Redesigning a minibinder against VapC

The target is the archaeal tRNA(fMet)-specific endonuclease VapC.

Target sequence: MRSYIVDTYAWVSYFEGKKEFKEAIEENELYTPSIVLAEFSRILVRKRIPQDKRSKTLGFVRKRSLILSLDETNAVKAGEIAEKEGLHLIDGIIYSYVDEDVWLLTGDKHFMNKPFVNLIEGSNAT

Starting binder sequence: YDPSKDRFERIFEAHGGVMSDASQDNFIKNAKEALAKFGPELDEYSARLRAKHGPALRAKGLLQ

Co-folded model of the target and the binder:
């Protein structure tokens, strides 16, 4: 059993039924950065999921994982990490939560070769 | 990786963009299955997970 930071890519893949994400999410302890809730909510609206279904989906995420906050100190650190790692700001905010004990679960190849990342490759990796 | 490309659009496109009706139905079905499988115990699980990890996370400024 491992602890994962679950990003937006991973949550969307889970609800799309992707086997590898289903296994990782259902078998482990999960943390979801609060910024990922914002991104996921936005994607659900863009994908035209009805409001009652969006609420239930987000409710699952909020109860199945611990939602991590971004306080003042960690926000400054996240900006530094994003710049040092060459990541878009939101990528860097998400990456700022990882360490050797809590790995990022994602299919987003923009995290390829970064330490503490469990990158699940799919047919859409470009 | 294109740093100038909006992260939201990158993720949206990687997951097929605008969903077909069939893909939307599948997404909703999977959400219902997840709630059915885990839902009866989710509140207790959530409370247990907070009790287990909450103190350390609060000390790091990562949880309220």
């Amino acid at each position: 059993m491992r602890s994962y930071i679950v990003d937006t890519y991973a949550w969307v893949s889970y609800f799309e039924g992707k086997k590898e994400f289903k296994e990782a999410i259902e078998e482990n302890e999960l943390y979801t950065p609060s910024i990922v809730l914002a991104e996921f909510s936005r994607i659900l609206v863009r994908k035209r999921i009805p409001q009652d279904k969006r609420s239930k989906t987000l409710g699952f995420v909020r109860k199945r994982s611990l939602i991590l906050s971004l306080d003042e100190t960690n926000a400054v650190k996240a900006g530094e990490i994003a710049e040092k790692e060459g990541l878009h700001l939101i990528d860097g905010i998400i990456y700022s939560y990882v360490d050797e004990d809590v790995w990022l679960l994602t299919g987003d190849k923009h995290f390829m070769n970064k330490p503490f990342v469990n990158l699940i490759e799919g047919s859409n990796a470009t | 990786y294109d740093p100038s490309k909006d992260r939201f659009e990158r993720i949206f496109e990687a997951h097929g963009g605008v969903m077909s009706d069939a893909s939307q139905d599948n997404f909703i079905k999977n959400a219902k299955e997840a709630l059915a499988k885990f839902g009866p115990e989710l509140d207790e699980y959530s409370a247990r997970l907070r009790a287990k990890h909450g103190p350390a996370l609060r000390a790091k400024g990562l949880l309220q």

Every structure here is computer-generated, and every effect on binding is predicted from those structures rather than measured.

Problem 1. In the starting binder, Leu35 rests against target Lys56 and Phe60, and the backbone of Leu63 hydrogen-bonds to target Ser69. What does L35D+L63P do?

Solution. The design ranks lower than the start, which is kept. Both positions lose nearly all contact. Aspartate probably suits the aromatic surface poorly, and proline has no backbone NH to donate, so either could be responsible.

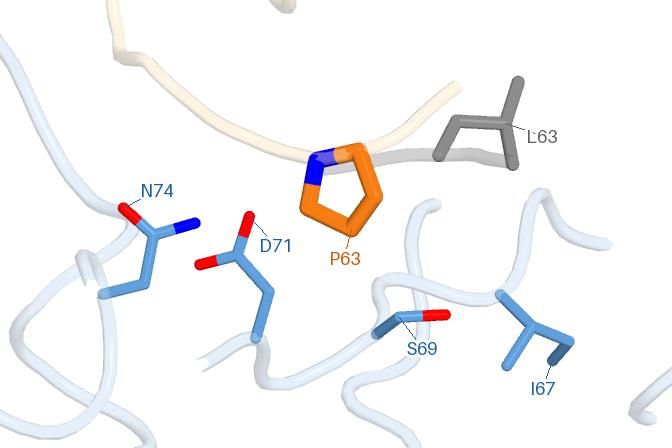
L63P near target Ile67, Ser69, Asp71 and Asn74, with the old side chain gray, the new one orange and target residues blue. These views use one predicted model apiece and draw its polar contacts as dashes; some don't hold up in repeat predictions, and the text doesn't count them.

Problem 2. Ala34, in the binder's second helix, touches target Tyr14 and Phe60. How does A34I fare?

Solution. It is expected to enhance affinity and becomes the best design so far. Ile34 keeps both partners and adds target Phe15, probably filling this aromatic patch more fully.

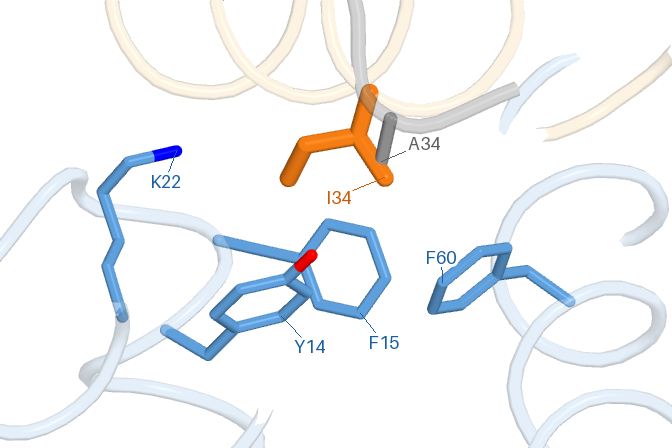
A34I beside target Tyr14, Phe15, Lys22 and Phe60.

Problem 3. Binder Lys5 grazes target His88, while binder Ile34 contacts target Tyr14, Phe15 and Phe60. What follows from K5M+I34A?

Solution. This pair ranks lower and is dropped. Met5 stays peripheral, and Ala34 loses target Phe15. Undoing the previous gain is the likely cause.

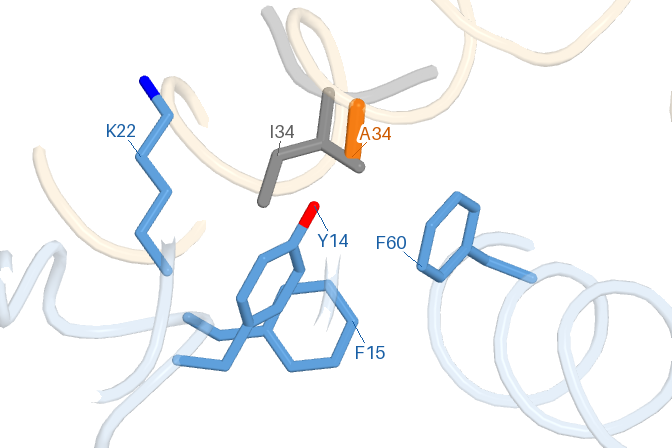
I34A beside target Tyr14, Phe15, Lys22 and Phe60.

Problem 4. Ala14, in the binder's first helix, touches target Tyr9. Leu42, in the second, lies against target Phe60, Lys63 and Arg64. What about A14F+L42Y?

Solution. It is expected to reduce affinity sharply and is discarded. Phe14 finds no new partner, and Tyr42 loses target Lys63. Either ring may be too bulky for its site.

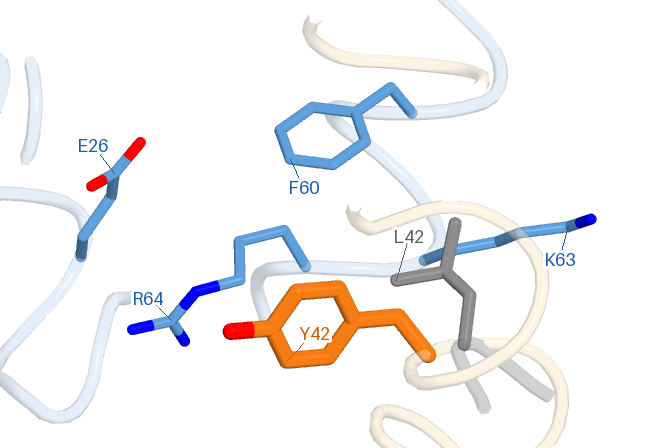
L42Y among target Glu26, Phe60, Lys63 and Arg64.

Problem 5. The backbone of Pro3, in the binder's opening loop, hydrogen-bonds to target His88. Where does P3E rank?

Solution. It ranks about level with the best design so far, so proline stays. Glu3 instead touches target Leu89 and hydrogen-bonds to its backbone, apparently an even trade.

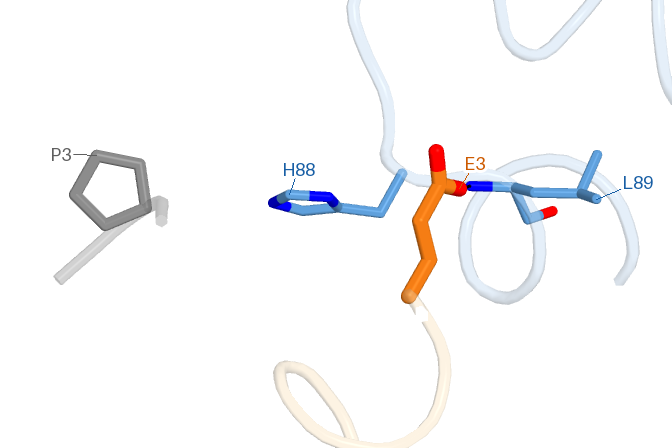
P3E near target His88 and Leu89, with the old binder overlaid on the new pose.

Problem 6. Binder Gln24 hydrogen-bonds to the target backbone at Lys47 and Arg48, and binder Arg50 leans on target Leu66. What does Q24A+R50E do?

Solution. Predicted affinity hardly moves, and neither change is kept. Ala24 gives up the hydrogen bonds, while Glu50 still meets target Leu66. Neither original side chain appears essential.

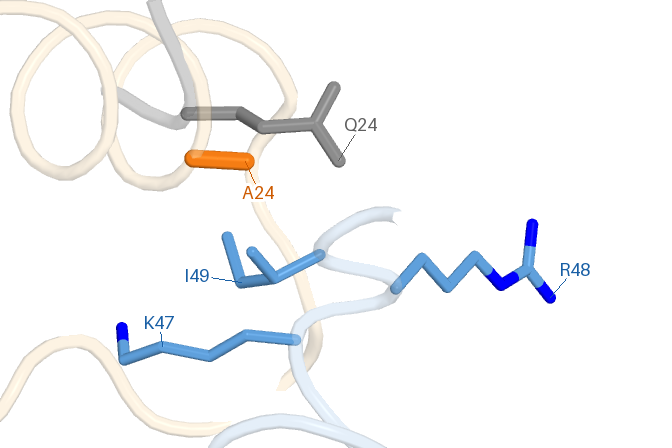
Q24A near target Lys47, Arg48 and Ile49.

Problem 7. Binder Tyr45 lies against target Arg64 and hydrogen-bonds to it. Leu62, in the binder's tail, touches target Tyr97 and bonds through its backbone to target Ser69. How does Y45W+L62T compare?

Solution. It ranks lower and is set aside. Trp45 now bonds to the backbone of target Arg64, and Thr62 keeps leucine's partners. The cost may lie nearby, where binder Arg50 and His53 lose target Leu66, and binder Gly61 loses target Ser69.

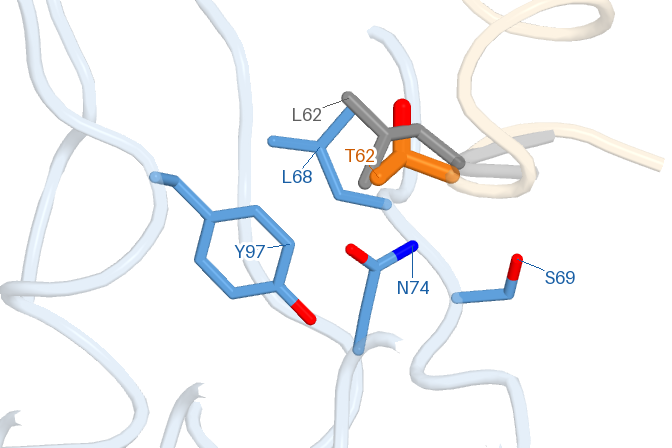
L62T beside target Leu68, Ser69, Asn74 and Tyr97.

Problem 8. Binder Phe8 sits against target Arg42, Ile43 and Arg46, and binder Ala31 touches target Phe15. What is the effect of F8D+A31L?

Solution. The pair is expected to enhance affinity, and both changes carry forward. Asp8 forms a salt bridge with target Arg42, while Leu31 extends its contacts to target Lys53, Lys56 and Thr57. Charge pairing and fuller packing may both help, though their shares cannot be separated.

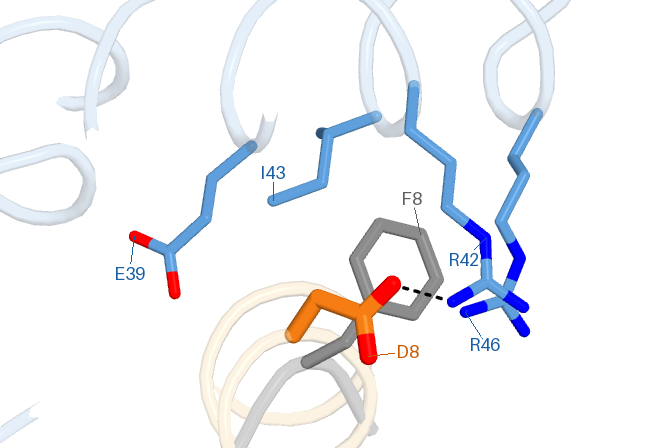
F8D facing target Glu39, Arg42, Ile43 and Arg46.

Problem 9. Met19, in the loop between the binder's helices, contacts target Lys47. The backbone of binder Lys60 hydrogen-bonds to target Asn74. What happens with M19F+K60L?

Solution. The ranking is about the same, so the pair is not adopted. Phe19 adds target Arg46, but Leu60 loses the hydrogen bond, and binder Phe12 and Gly17 release target Lys47. Gains and losses may cancel.

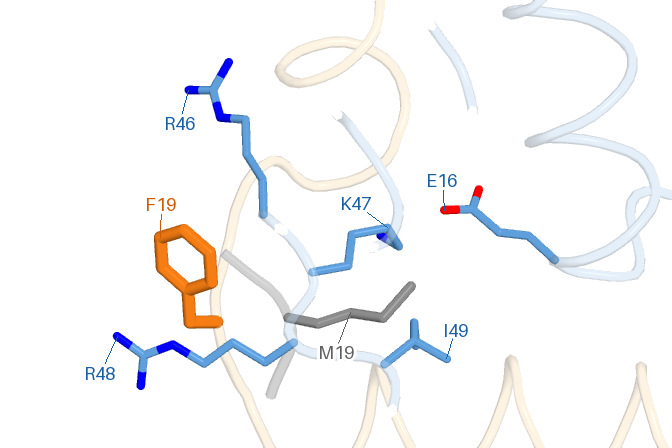
M19F near target Glu16, Arg46, Lys47, Arg48 and Ile49.

Problem 10. Binder Arg10 forms salt bridges with target Asp91 and Asp108 and hydrogen-bonds to target His110. Binder Phe12 rests on target Arg46 and Lys47. How does R10S+F12Y fare?

Solution. Little change in affinity is expected, and the best design so far stands. Ser10 loses the salt bridges and only brushes target His110, while Tyr12 retains just target Arg46. The contacts do not explain why these losses cost so little.

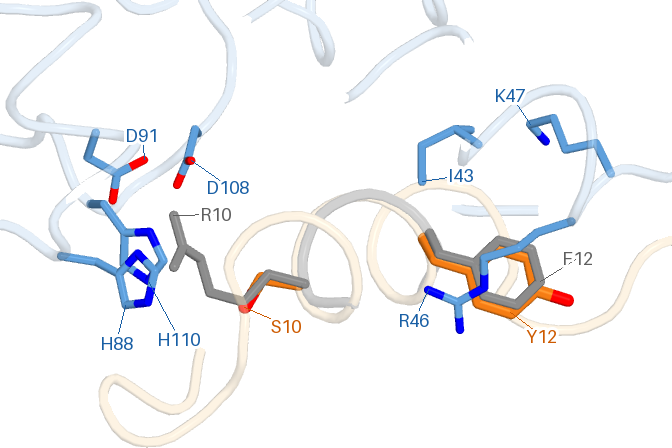
R10S+F12Y with target Arg46, Lys47, Asp91, Asp108 and His110.

Problem 11. Binder Phe38 contacts target Glu26 and Phe60, and binder Tyr45 hydrogen-bonds to target Arg64. Where does F38R+Y45R rank?

Solution. It ranks lower and is not kept. Arg38 gains a salt bridge to target Glu26 as binder Lys37 loses its own. Arg45 puts a positive charge beside target Arg64, so repulsion is a plausible contributor.

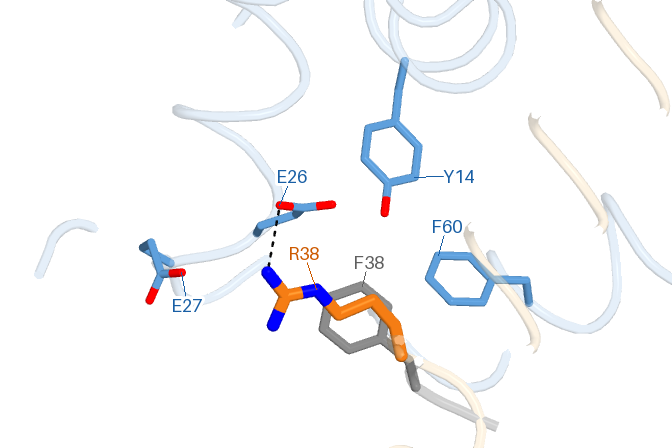
F38R beside target Tyr14, Glu26, Glu27 and Phe60.

Problem 12. Binder Ile11 touches target Thr8 and Ile43. Binder His15 contacts target Tyr9, Val12 and Glu16, with hydrogen bonds to target Tyr9, Ser13 and Lys47. What does I11L+H15L do?

Solution. This design ranks higher and becomes the best design so far. Leu11 adds target Tyr9 and Glu39. Leu15 gives up the side-chain hydrogen bonds but keeps target Tyr9 and Val12, along with its backbone bond to target Lys47. Well-fitted nonpolar packing may matter more here than polar bonds, though neither change is tested alone.

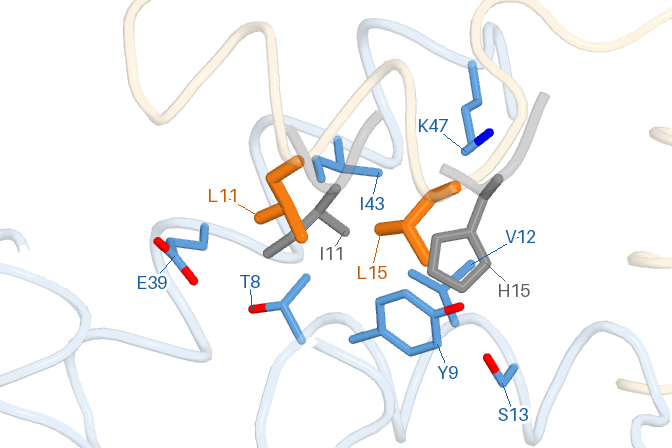
I11L+H15L against target Thr8, Tyr9, Val12, Glu39, Ile43 and Lys47.

Problem 13. Binder Leu15 lies on target Tyr9 and Val12, and binder Leu57 on target Tyr31 and Leu68. What about L15V+L57I?

Solution. The changes are expected to reduce affinity, so both leucines remain. Val15 keeps the same partners, while Ile57 loses target Leu68. Side chains that branch next to the backbone may fit these helical sites less well.

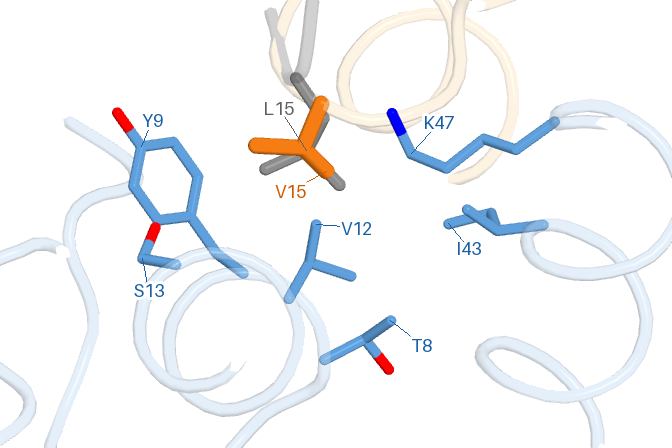
L15V near target Thr8, Tyr9, Val12 and Lys47.

Problem 14. Lys32, in the binder's second helix, makes only glancing contact with target Lys53. How does K32D compare?

Solution. It ranks about the same and is left out. Asp32 forms a salt bridge with target Lys53, perhaps offset by the loss of the bridge between binder Lys37 and target Glu26.

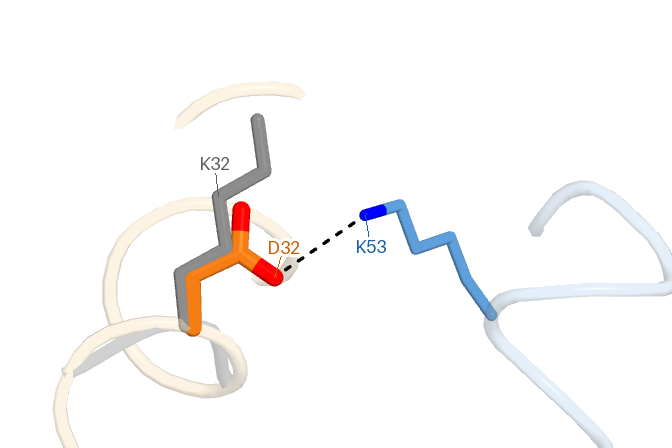
K32D beside target Lys53.

Problem 15. Binder Met19 now touches target Glu16 and Lys47. What follows from M19W?

Solution. Expected affinity is essentially unchanged, and methionine stays. Trp19 also reaches target Val12 and Ile49, but binder Glu9 loses its salt bridge to target Arg46. This loop position seems to accept bulk without rewarding it.

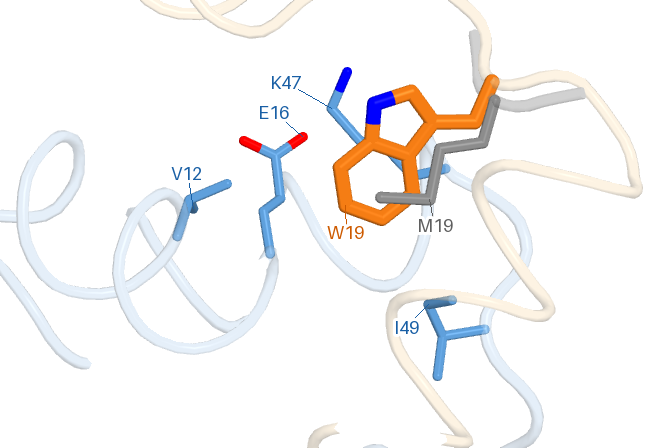
M19W among target Val12, Glu16, Lys47 and Ile49.

Problem 16. Binder Ile34 sits among target Tyr14, Phe15 and Phe60. Binder His53 hydrogen-bonds to target Glu29 and touches target Leu66. What is the effect of I34M+H53I?

Solution. The design ranks far lower and is discarded. Met34 keeps the aromatic partners, and Ile53 contacts target Glu29, Tyr31 and Leu66 without the hydrogen bond. That lost bond or methionine's greater flexibility could contribute, but the contacts do not clearly explain so large a drop.

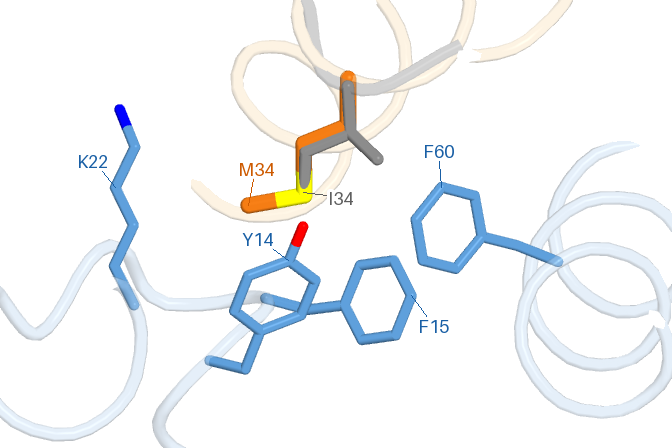
I34M beside target Tyr14, Phe15, Lys22 and Phe60.

Problem 17. Binder Gln24 now rests on target Arg48, and binder Phe38 on target Glu26 and Phe60. How does Q24Y+F38R fare?

Solution. It roughly ties with the best design so far, which is retained. Tyr24 meets target Ile49 and Pro50, while Arg38 keeps target Phe60 but approaches the like charge of target Arg64. Either arginine is tolerated here or the tyrosine compensates for it.

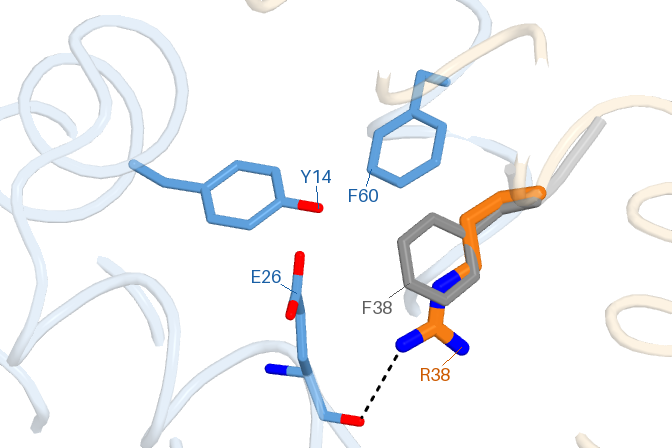
F38R near target Tyr14, Glu26 and Phe60.

Problem 18. Leu42, midway along the binder's second helix, contacts target Phe60, Lys63 and Arg64. What does L42P do?

Solution. It is expected to reduce affinity greatly, so leucine stays. Pro42 makes no lasting contact with the target, and binder Leu49 loses target Ser65. Besides removing packing, proline probably distorts the helix.

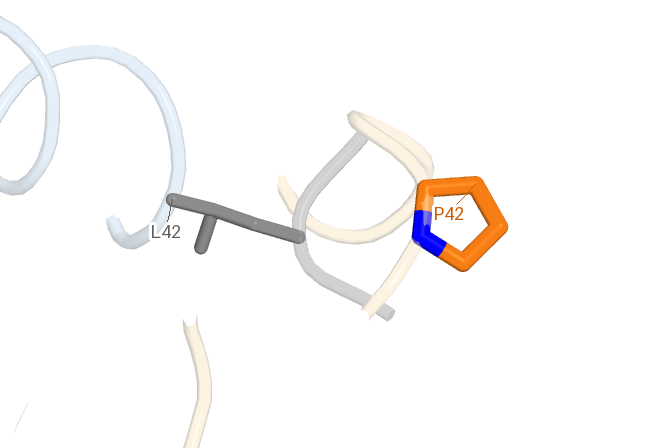
L42P, with the old binder overlaid on the new pose and no target residue near enough to draw.

The best design overall comes from Problem 12. It carries F8D+I11L+H15L+A31L+A34I, ranks far higher than the start, and has a confidently predicted interface.

Final binder sequence: YDPSKDRDERLFEALGGVMSDASQDNFIKNLKEILAKFGPELDEYSARLRAKHGPALRAKGLLQ

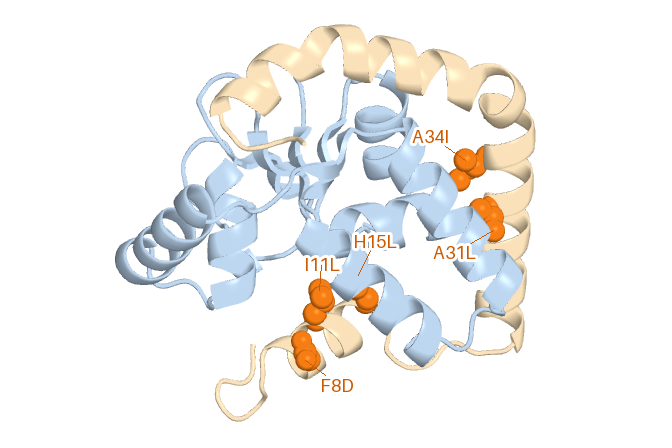
The final complex, with the target pale blue, the binder pale orange and side chains that differ from the start as orange spheres.

The predictions favor a binder whose second helix lays nonpolar side chains across target Tyr14, Phe15 and Phe60. Binder Ile34 in place of alanine is the only gain shown alone, and binder Phe27, Leu31, Leu35, Phe38 and Leu42 complete that face. In the first helix, they favor Leu11 and Leu15 together against target Tyr9 and its neighbors. Binder Asp8, facing target Arg42, is favored in combination with Leu31. Further along, paired changes suggest keeping binder Tyr45 and His53 as hydrogen-bond partners for target Arg64 and Glu29, and binder Leu57 against target Tyr31 and Leu68.

The predictions argue most clearly against proline at binder position 42. Less certainly, because the changes come in pairs, they disfavor aspartate at 35, aromatic rings at 14 or 42, methionine at 34, arginine at 45, and valine at 15. Extra bulk at 19 or a new salt bridge from 32 brings no predicted benefit.